The target is ADP-ribose pyrophosphatase from Eubacteriales.

Target sequence: MMPERLASRTIYESDWISLYEDKVKMPDGSIIDSYHRLHFPHESVCVVICNDKDEILIIQSKRYITGQLEWEIPAGRIEDGESPEEAARRECMEETGCELEELVYLCSENPNNGMSDLLIHIYGAKVKSEEKLFDENEVNCKKWKKRGDIMYMLKNKEIHCGVSMLALLYAFSFYE

Starting minibinder: SRRARIMGMLMERRLRKMKQYGQEGTEDYKITQEALKILQETGSLQKTYEYAKANLSPNEKNMVKLIEKAVELEKEE

Predicted complex (target, then binder):
């Protein structure tokens, strides 16, 4: 028997994120009077991009919340009227200037099941062409790195973004 | 041109961000919309740059620089 939401109160609501307070009945009959839940109206995509030299594109994002420059793979929200594949191509062009080919679905993940319904669809792709024009306001730099160099970064805790770590490890384990 | 299409995508991205930030009612939002319209109607990165540079506030200096970069890259073709 699954836990059941009995009631919900809106604390905040927006096109980007919503926060609710839920009353939940647990399988043993106990009641949680106040369970905070984040709702994301839009799913997201994330792309592992490779080139002919067997290098993976990694970007350094400017993250105000952590106060850090963070190594990540390209990711972004699926906008209204977009398929996940369209969003993947658009975000990669915007964040890296890369046009993609051979776009392949890898897996999906929720970065925080216990609090959020956010779903991120992870794709692999091959770069078709690379433009110098991209969103430098949010992206500090981009680098093509060998698998071994990325594995070194992962081992040395230089990547903190959860979806980036999962996507890279998934790709290295199962995708060529 | 390819550069004009990409610059249009980046301007649309900026408008989405400004809307997310609650800035849809600002003069910079209106000016960015007009600049995008100029790009879409004329195809001219140069005209778009001139309009944006003349009218956008310092808060949008990065957008102005990005359009300038697009103009320079187009000349290299």
């Amino acid at each position: 028997m699954m836990p059941e939401r009995l009631a919900s109160r809106t604390i905040y609501e927006s096109d980007w994120i919503s926060l609710y307070e839920d009353k939940v009945k647990m399988p043993d009959g106990s009641i949680i009077d106040s369970y905070h839940r984040l709702h994301f109206p839009h799913e997201s995509v994330c792309v592992v991009i490779c080139n002919d030299k067997d290098e993976i594109l990694i970007i350094q994002s400017k993250r105000y919340i952590t106060g850090q420059l963070e190594w990540e793979i390209p990711a972004g929200r699926i906008e209204d009227g977009e398929s996940p594949e369209e969003a993947a191509r658009r975000e990669c062009m915007e964040e890296t200037g890369c046009e993609l080919e051979e776009l392949v679905y890898l897996c999906s993940e929720n970065p925080n099941n216990g609090m959020s319904d956010l779903l991120i669809h992870i794709y692999g792709a091959k770069v078709k062409s690379e433009e110098k024009l991209f969103d430098e306001n949010e992206v500090n730099c981009k680098k093509w790195k060998k698998r071994g160099d990325i594995m070194y970064m992962l081992k040395n805790k230089e990547i903190h973004c959860g979806v980036s770590m999962l996507a890279l490890l998934y790709a290295f384990s199962f995708y060529e | 041109s390819r550069r004009a299409r990409i610059m249009g995508m980046l301007m649309e991205r900026r408008l989405r961000k400004m809307k997310q930030y609650g800035q849809e009612g600002t003069e910079d939002y209106k000016i960015t919309q007009e600049a995008l319209k100029i790009l879409q109607e004329t195809g001219s990165l140069q005209k778009t740059y001139e309009y944006a540079k003349a009218n956008l506030s310092p808060n949008e200096k990065n957008m102005v620089k990005l359009i300038e970069k697009a103009v320079e890259l187009e000349k290299e073709e």

All structures and binding outcomes here are computational predictions, evaluated in silico rather than measured.

The first mutant, R13→F+Q20→F, is strongly disfavored by the calculation. In the starting design, which is the initial template, R13 on binder helix 1 forms salt bridges with the target's E91, E94, E95, D135 and E138, while Q20 rests against target W16. The mutant cannot be placed reliably, so its contacts are unknown. A plausible cost is putting an uncharged ring among those carboxylates, although F20 may contribute.

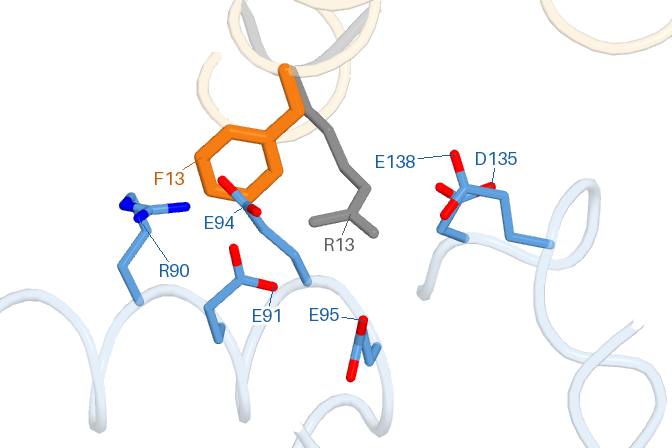
R13→F, overlaid on the starting pose near target R90, E91, E94, E95, D135 and E138, with the old side chain gray, the new one orange and target residues blue. Dashes in these pictures mark polar contacts in a single prediction; the description keeps to bonds found in a majority of the models.

R2→P+K17→A is predicted to be tolerated, with essentially no change, and the template stays. Both sites are on helix 1. Proline gives up the salt bridge from R2 to target E131 and only grazes that residue, while alanine loses the one from K17 to target E138. Neither ion pair seems essential, perhaps because exposed charges are already well satisfied by water.

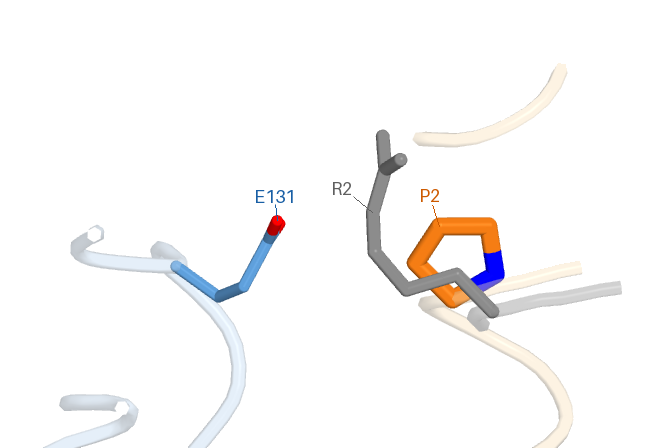
R2→P beside target E131.

With R13→M+Q20→R, predicted affinity decreases. Methionine still lies against target E94 and D135 but cannot make the arginine's salt bridges. R20 keeps the contact with target W16 while bringing a positive charge near target R77. The lost attraction and the new repulsion could both matter.

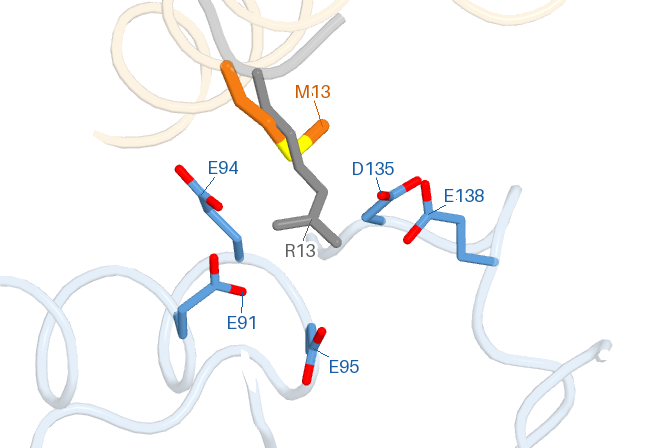
R13→M with target E91, E94, E95, D135 and E138.

I6→M+L10→Q is expected to hurt badly. These residues sit a turn apart on helix 1, where I6 touches target M93, E131 and L133, and L10 touches E94, L133, F134 and D135. No dependable binding mode emerges for the mutant. I suspect the polar glutamine suits this hydrophobic contact poorly, but its effect cannot be separated from the methionine's.

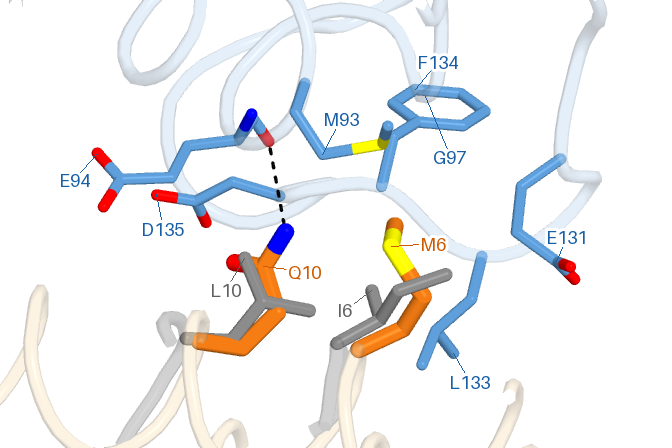
L10→Q and I6→M with target M93, E94, G97, E131, L133, F134 and D135.

The calculation disfavors M9→D+L66→I. On helix 1, M9 lies against target R90 and M93, whereas the short aspartate just brushes E94, another negative charge. On helix 4, L66 packs against target L133, and isoleucine makes only glancing contacts there and nearby. Binder R16 also loses its salt bridge to target E79. Looser packing at both sites is a reasonable explanation.

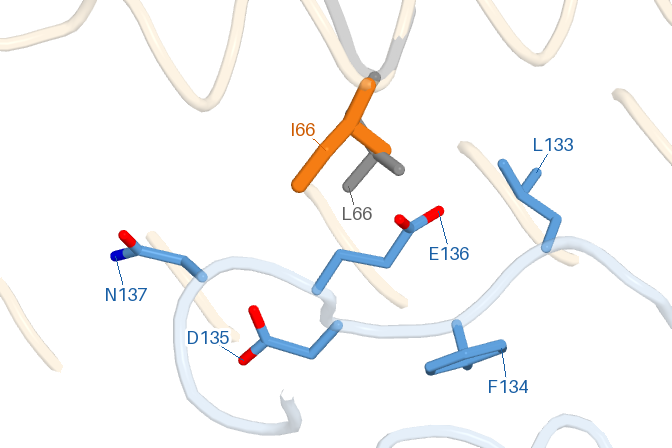
L66→I near target L133, F134, D135, E136 and N137.

Predicted affinity increases with I6→L+K17→R. L6 meets the same target residues as isoleucine did (M93, E131 and L133), and R17 retains the salt bridge to target E138, so the contacts don't explain the gain. Leucine generally suits a helix better than isoleucine, and arginine offers more hydrogen-bond donors than lysine, so either could be responsible. This mutant becomes the template.

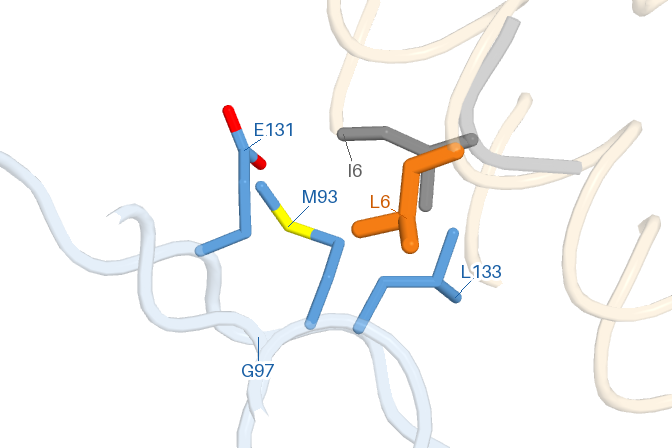
I6→L with target M93, G97, E131 and L133.

L10→H+L66→F is predicted to be very damaging. H10 hydrogen-bonds to the backbone of target E94 and still touches D135, but loses the leucine's packing against L133 and F134. The larger F66 reaches target L133, F134 and D135. Meanwhile, binder M7 loses contact with L133, and R13 loses its salt bridge to target E91. The new interactions apparently fail to compensate for disturbing the fit of helix 1.

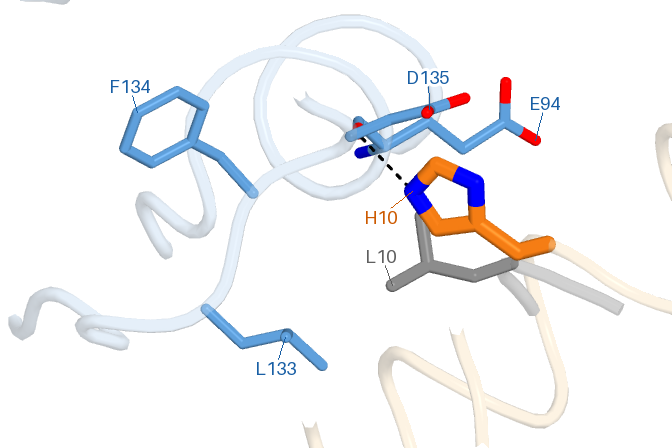
L10→H with target E94, L133, F134 and D135.

For L6→F+R13→N, predicted affinity falls sharply. The model finds no convincing arrangement of the complex, leaving only the old contacts to reason from. Phenylalanine may be too bulky for the space L6 fills between target M93, E131 and L133. Asparagine is short and neutral, an unlikely substitute for arginine in the target's acidic cluster.

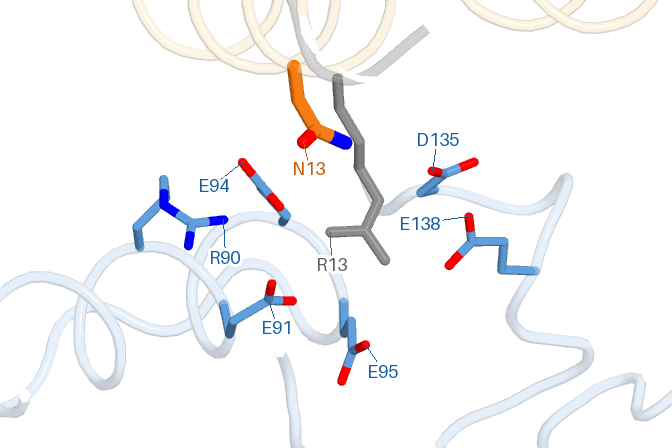
R13→N among target R90, E91, E94, E95, D135 and E138.

R3→I+M63→F is favored by the calculation. Near the start of helix 1, I3 trades the arginine's salt bridge with target E131 for packing against the same residue, presumably along its nonpolar stem. Position 63, on helix 4, has no persistent target contact before or after, so any effect there is probably indirect. Nearby, binder L66 gains contact with target E136, while K69 stops touching L133. Neither substitution can take sole credit, and both join L6 and R17 in the template.

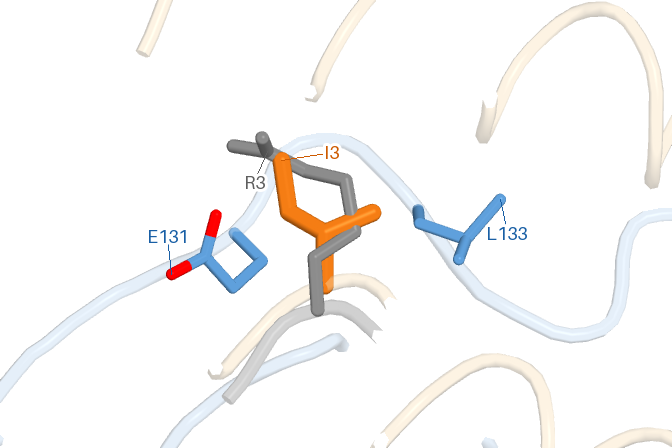
R3→I beside target E131 and L133.

L66→Q+V71→A, both on helix 4, is expected to hurt. Q66 still touches target L133 and adds a hydrogen bond to the F134 backbone, but loses the leucine's contact with E136. That bond may not repay the cost of taking a polar amide out of water. Position 71 makes no lasting target contact in either form, though shrinking it could loosen the binder's own packing.

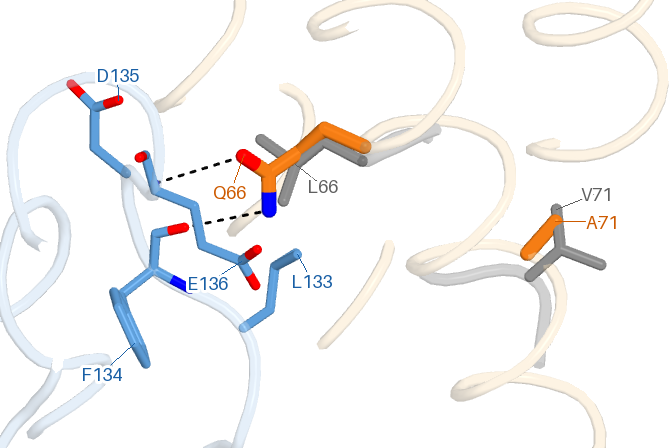
L66→Q and V71→A, shown with target L133, F134, D135 and E136.

I3→L+A70→H lowers predicted affinity. L3 makes only marginal contact with target E131, where isoleucine packs against it. On helix 4, H70 touches target L133 as alanine does, but binder M7, L10 and L66 all lose their contacts with that leucine, while K69 regains one. This suggests that the larger side chain keeps L133 from settling between the two helices.

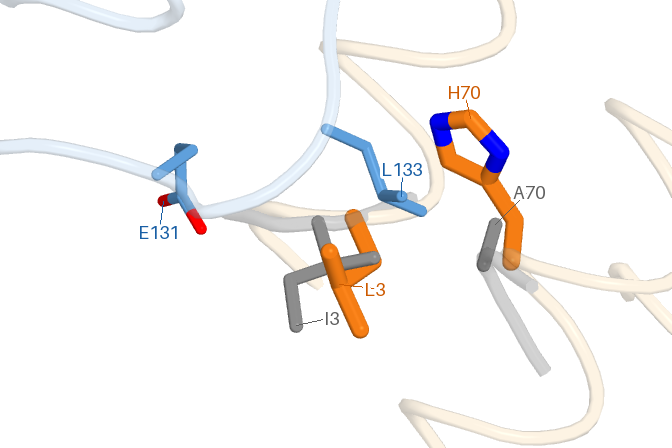
A70→H and I3→L with target E131 and L133.

A large drop in predicted affinity follows R17→F+L73→S. Phenylalanine lies against target E138 but cannot pair with its charge. On helix 4, serine no longer holds any contact with the target, where L73 covers K132 and L133. Since alanine at 17 was tolerated alongside R2→P, the missing leucine looks the likelier cause, though a ring next to E138 may carry its own penalty.

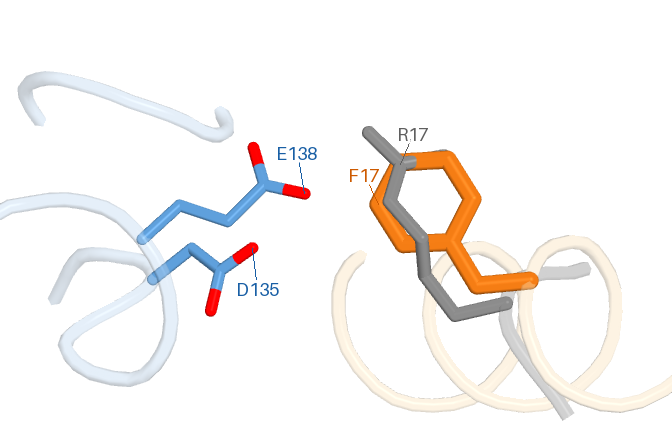
R17→F near target D135 and E138.

The calculation strongly disfavors R2→G+R13→Y, and gives no trustworthy structure for the complex. Glycine removes the side chain that pairs with target E131 and may fray the start of helix 1. Tyrosine can donate a hydrogen bond but brings no positive charge to the carboxylates around R13. Given that the mutant with proline at 2 was tolerated, position 13 is the stronger suspect.

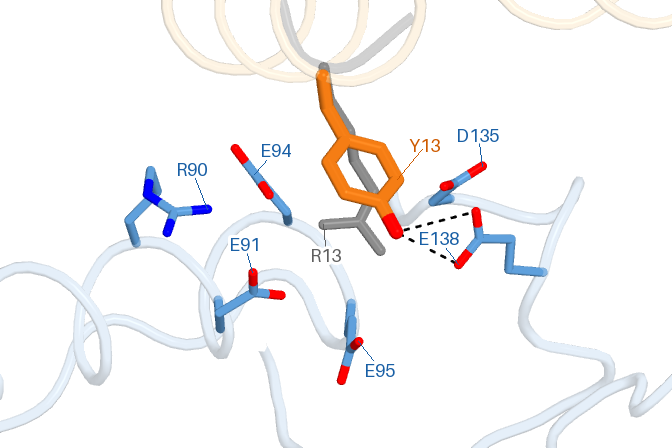
R13→Y with target R90, E91, E94, E95, D135 and E138.

L6→R+R13→F is predicted to be severely damaging. R6 keeps the leucine's packing partners and adds hydrogen bonds to the backbone of target M93 and L133, but it places a charge in a largely nonpolar spot. F13 touches only target E94, with the arginine's salt bridges gone. Binder R14 picks up target D135, while M9 and L10 lose contact with R90 and E94, respectively. An arginine elsewhere on the helix does not appear to stand in for R13.

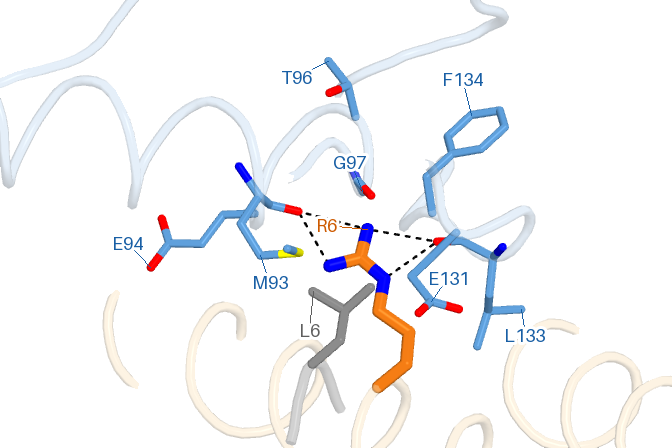
L6→R with target M93, E94, T96, G97, E131, L133 and F134.

M7→N+L73→W is expected to hurt a great deal. On helix 1, M7 packs against target L133, which the shorter, polar asparagine scarcely reaches. W73 keeps the leucine's contacts with target K132 and L133, although touching the same residues need not mean fitting as well. Poorer hydrophobic cover for L133, crowding by tryptophan, or both could account for the result.

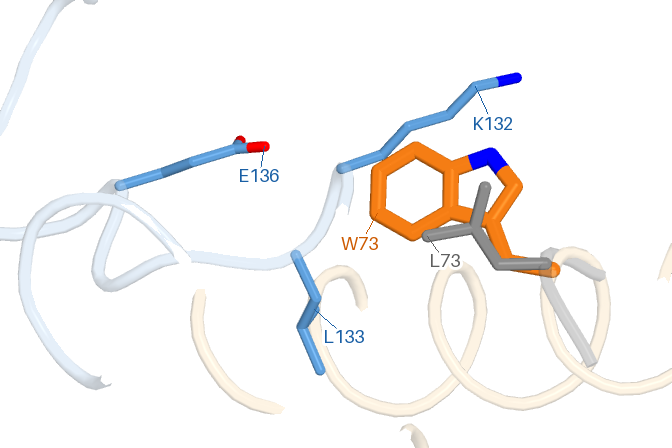
L73→W beside target K132, L133 and E136.

Predicted affinity decreases steeply with R13→K+L73→M. Lysine preserves the salt bridges to target E94, D135 and E138 but loses those to E91 and E95, and M73 keeps the leucine's partners. Arginine's broad guanidinium group may span this cluster in a way that lysine cannot. Still, the earlier mutant with uncharged M13 suffered less against its own template, so lost salt bridges are unlikely to be the whole story, and the flexible M73 may share the blame.

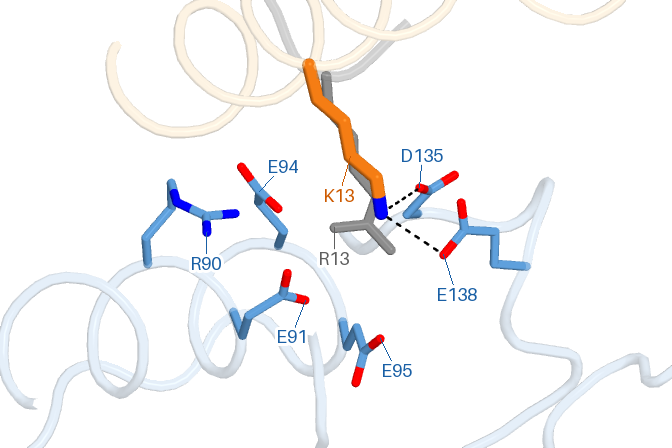
R13→K among target R90, E91, E94, E95, D135 and E138.

I3→R+R17→K is disfavored by the calculation. It restores two starting residues while keeping L6 and F63. R3 again forms a salt bridge with target E131 in place of the isoleucine's packing, K17 pairs with target E138 as arginine does, and binder L73 loses contact with target L133. This suggests that at least one of I3 and R17 contributes to the template's advantage, without showing which.

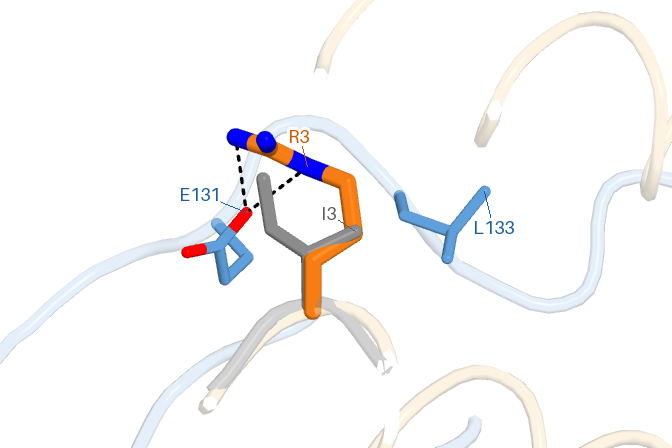
I3→R beside target E131 and L133.

The best design overall is the template carrying R3→I+I6→L+K17→R+M63→F. Its modelled interface is confident, and the calculation favors it by a wide margin over the starting design.

Final sequence: SRIARLMGMLMERRLRRMKQYGQEGTEDYKITQEALKILQETGSLQKTYEYAKANLSPNEKNFVKLIEKAVELEKEE

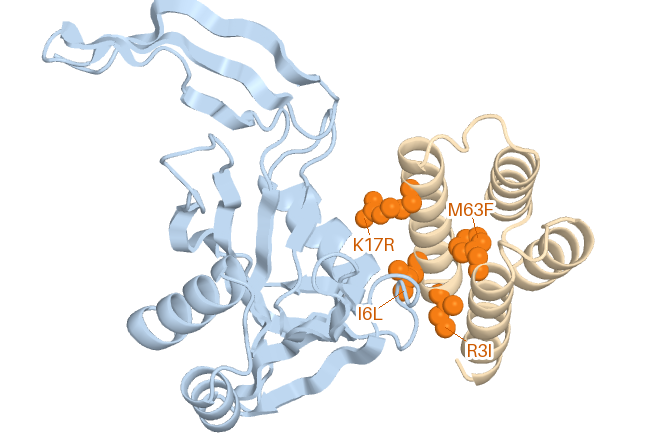
The whole final complex, with the target pale blue, the binder pale orange and the side chains that differ from the start as orange spheres.

For this target, the predictions favor a snug hydrophobic surround for L133, supplied by binder L6, M7 and L10 on helix 1 and L66, A70 and L73 on helix 4. They prefer leucine at 6, 10, 66 and 73, methionine at 7 and a small residue at 70, with M9 covering target R90 and M93. They also favor arginine at 13, facing target E91, E94, E95, D135 and E138, since every mutant replacing it fares worse, even the one with lysine. Toward the edges, the preferred combination has isoleucine at 3 against target E131, arginine at 17 against E138 and phenylalanine at 63, away from direct contact. The salt bridges from 2 and 17 appear more dispensable.

The calculations argue against polar or charged residues and bulky rings around L133, even when they add a backbone hydrogen bond, and against removing the arginine from the acidic cluster. Because every mutant pairs two substitutions, these preferences are inferred from recurring patterns rather than established one position at a time.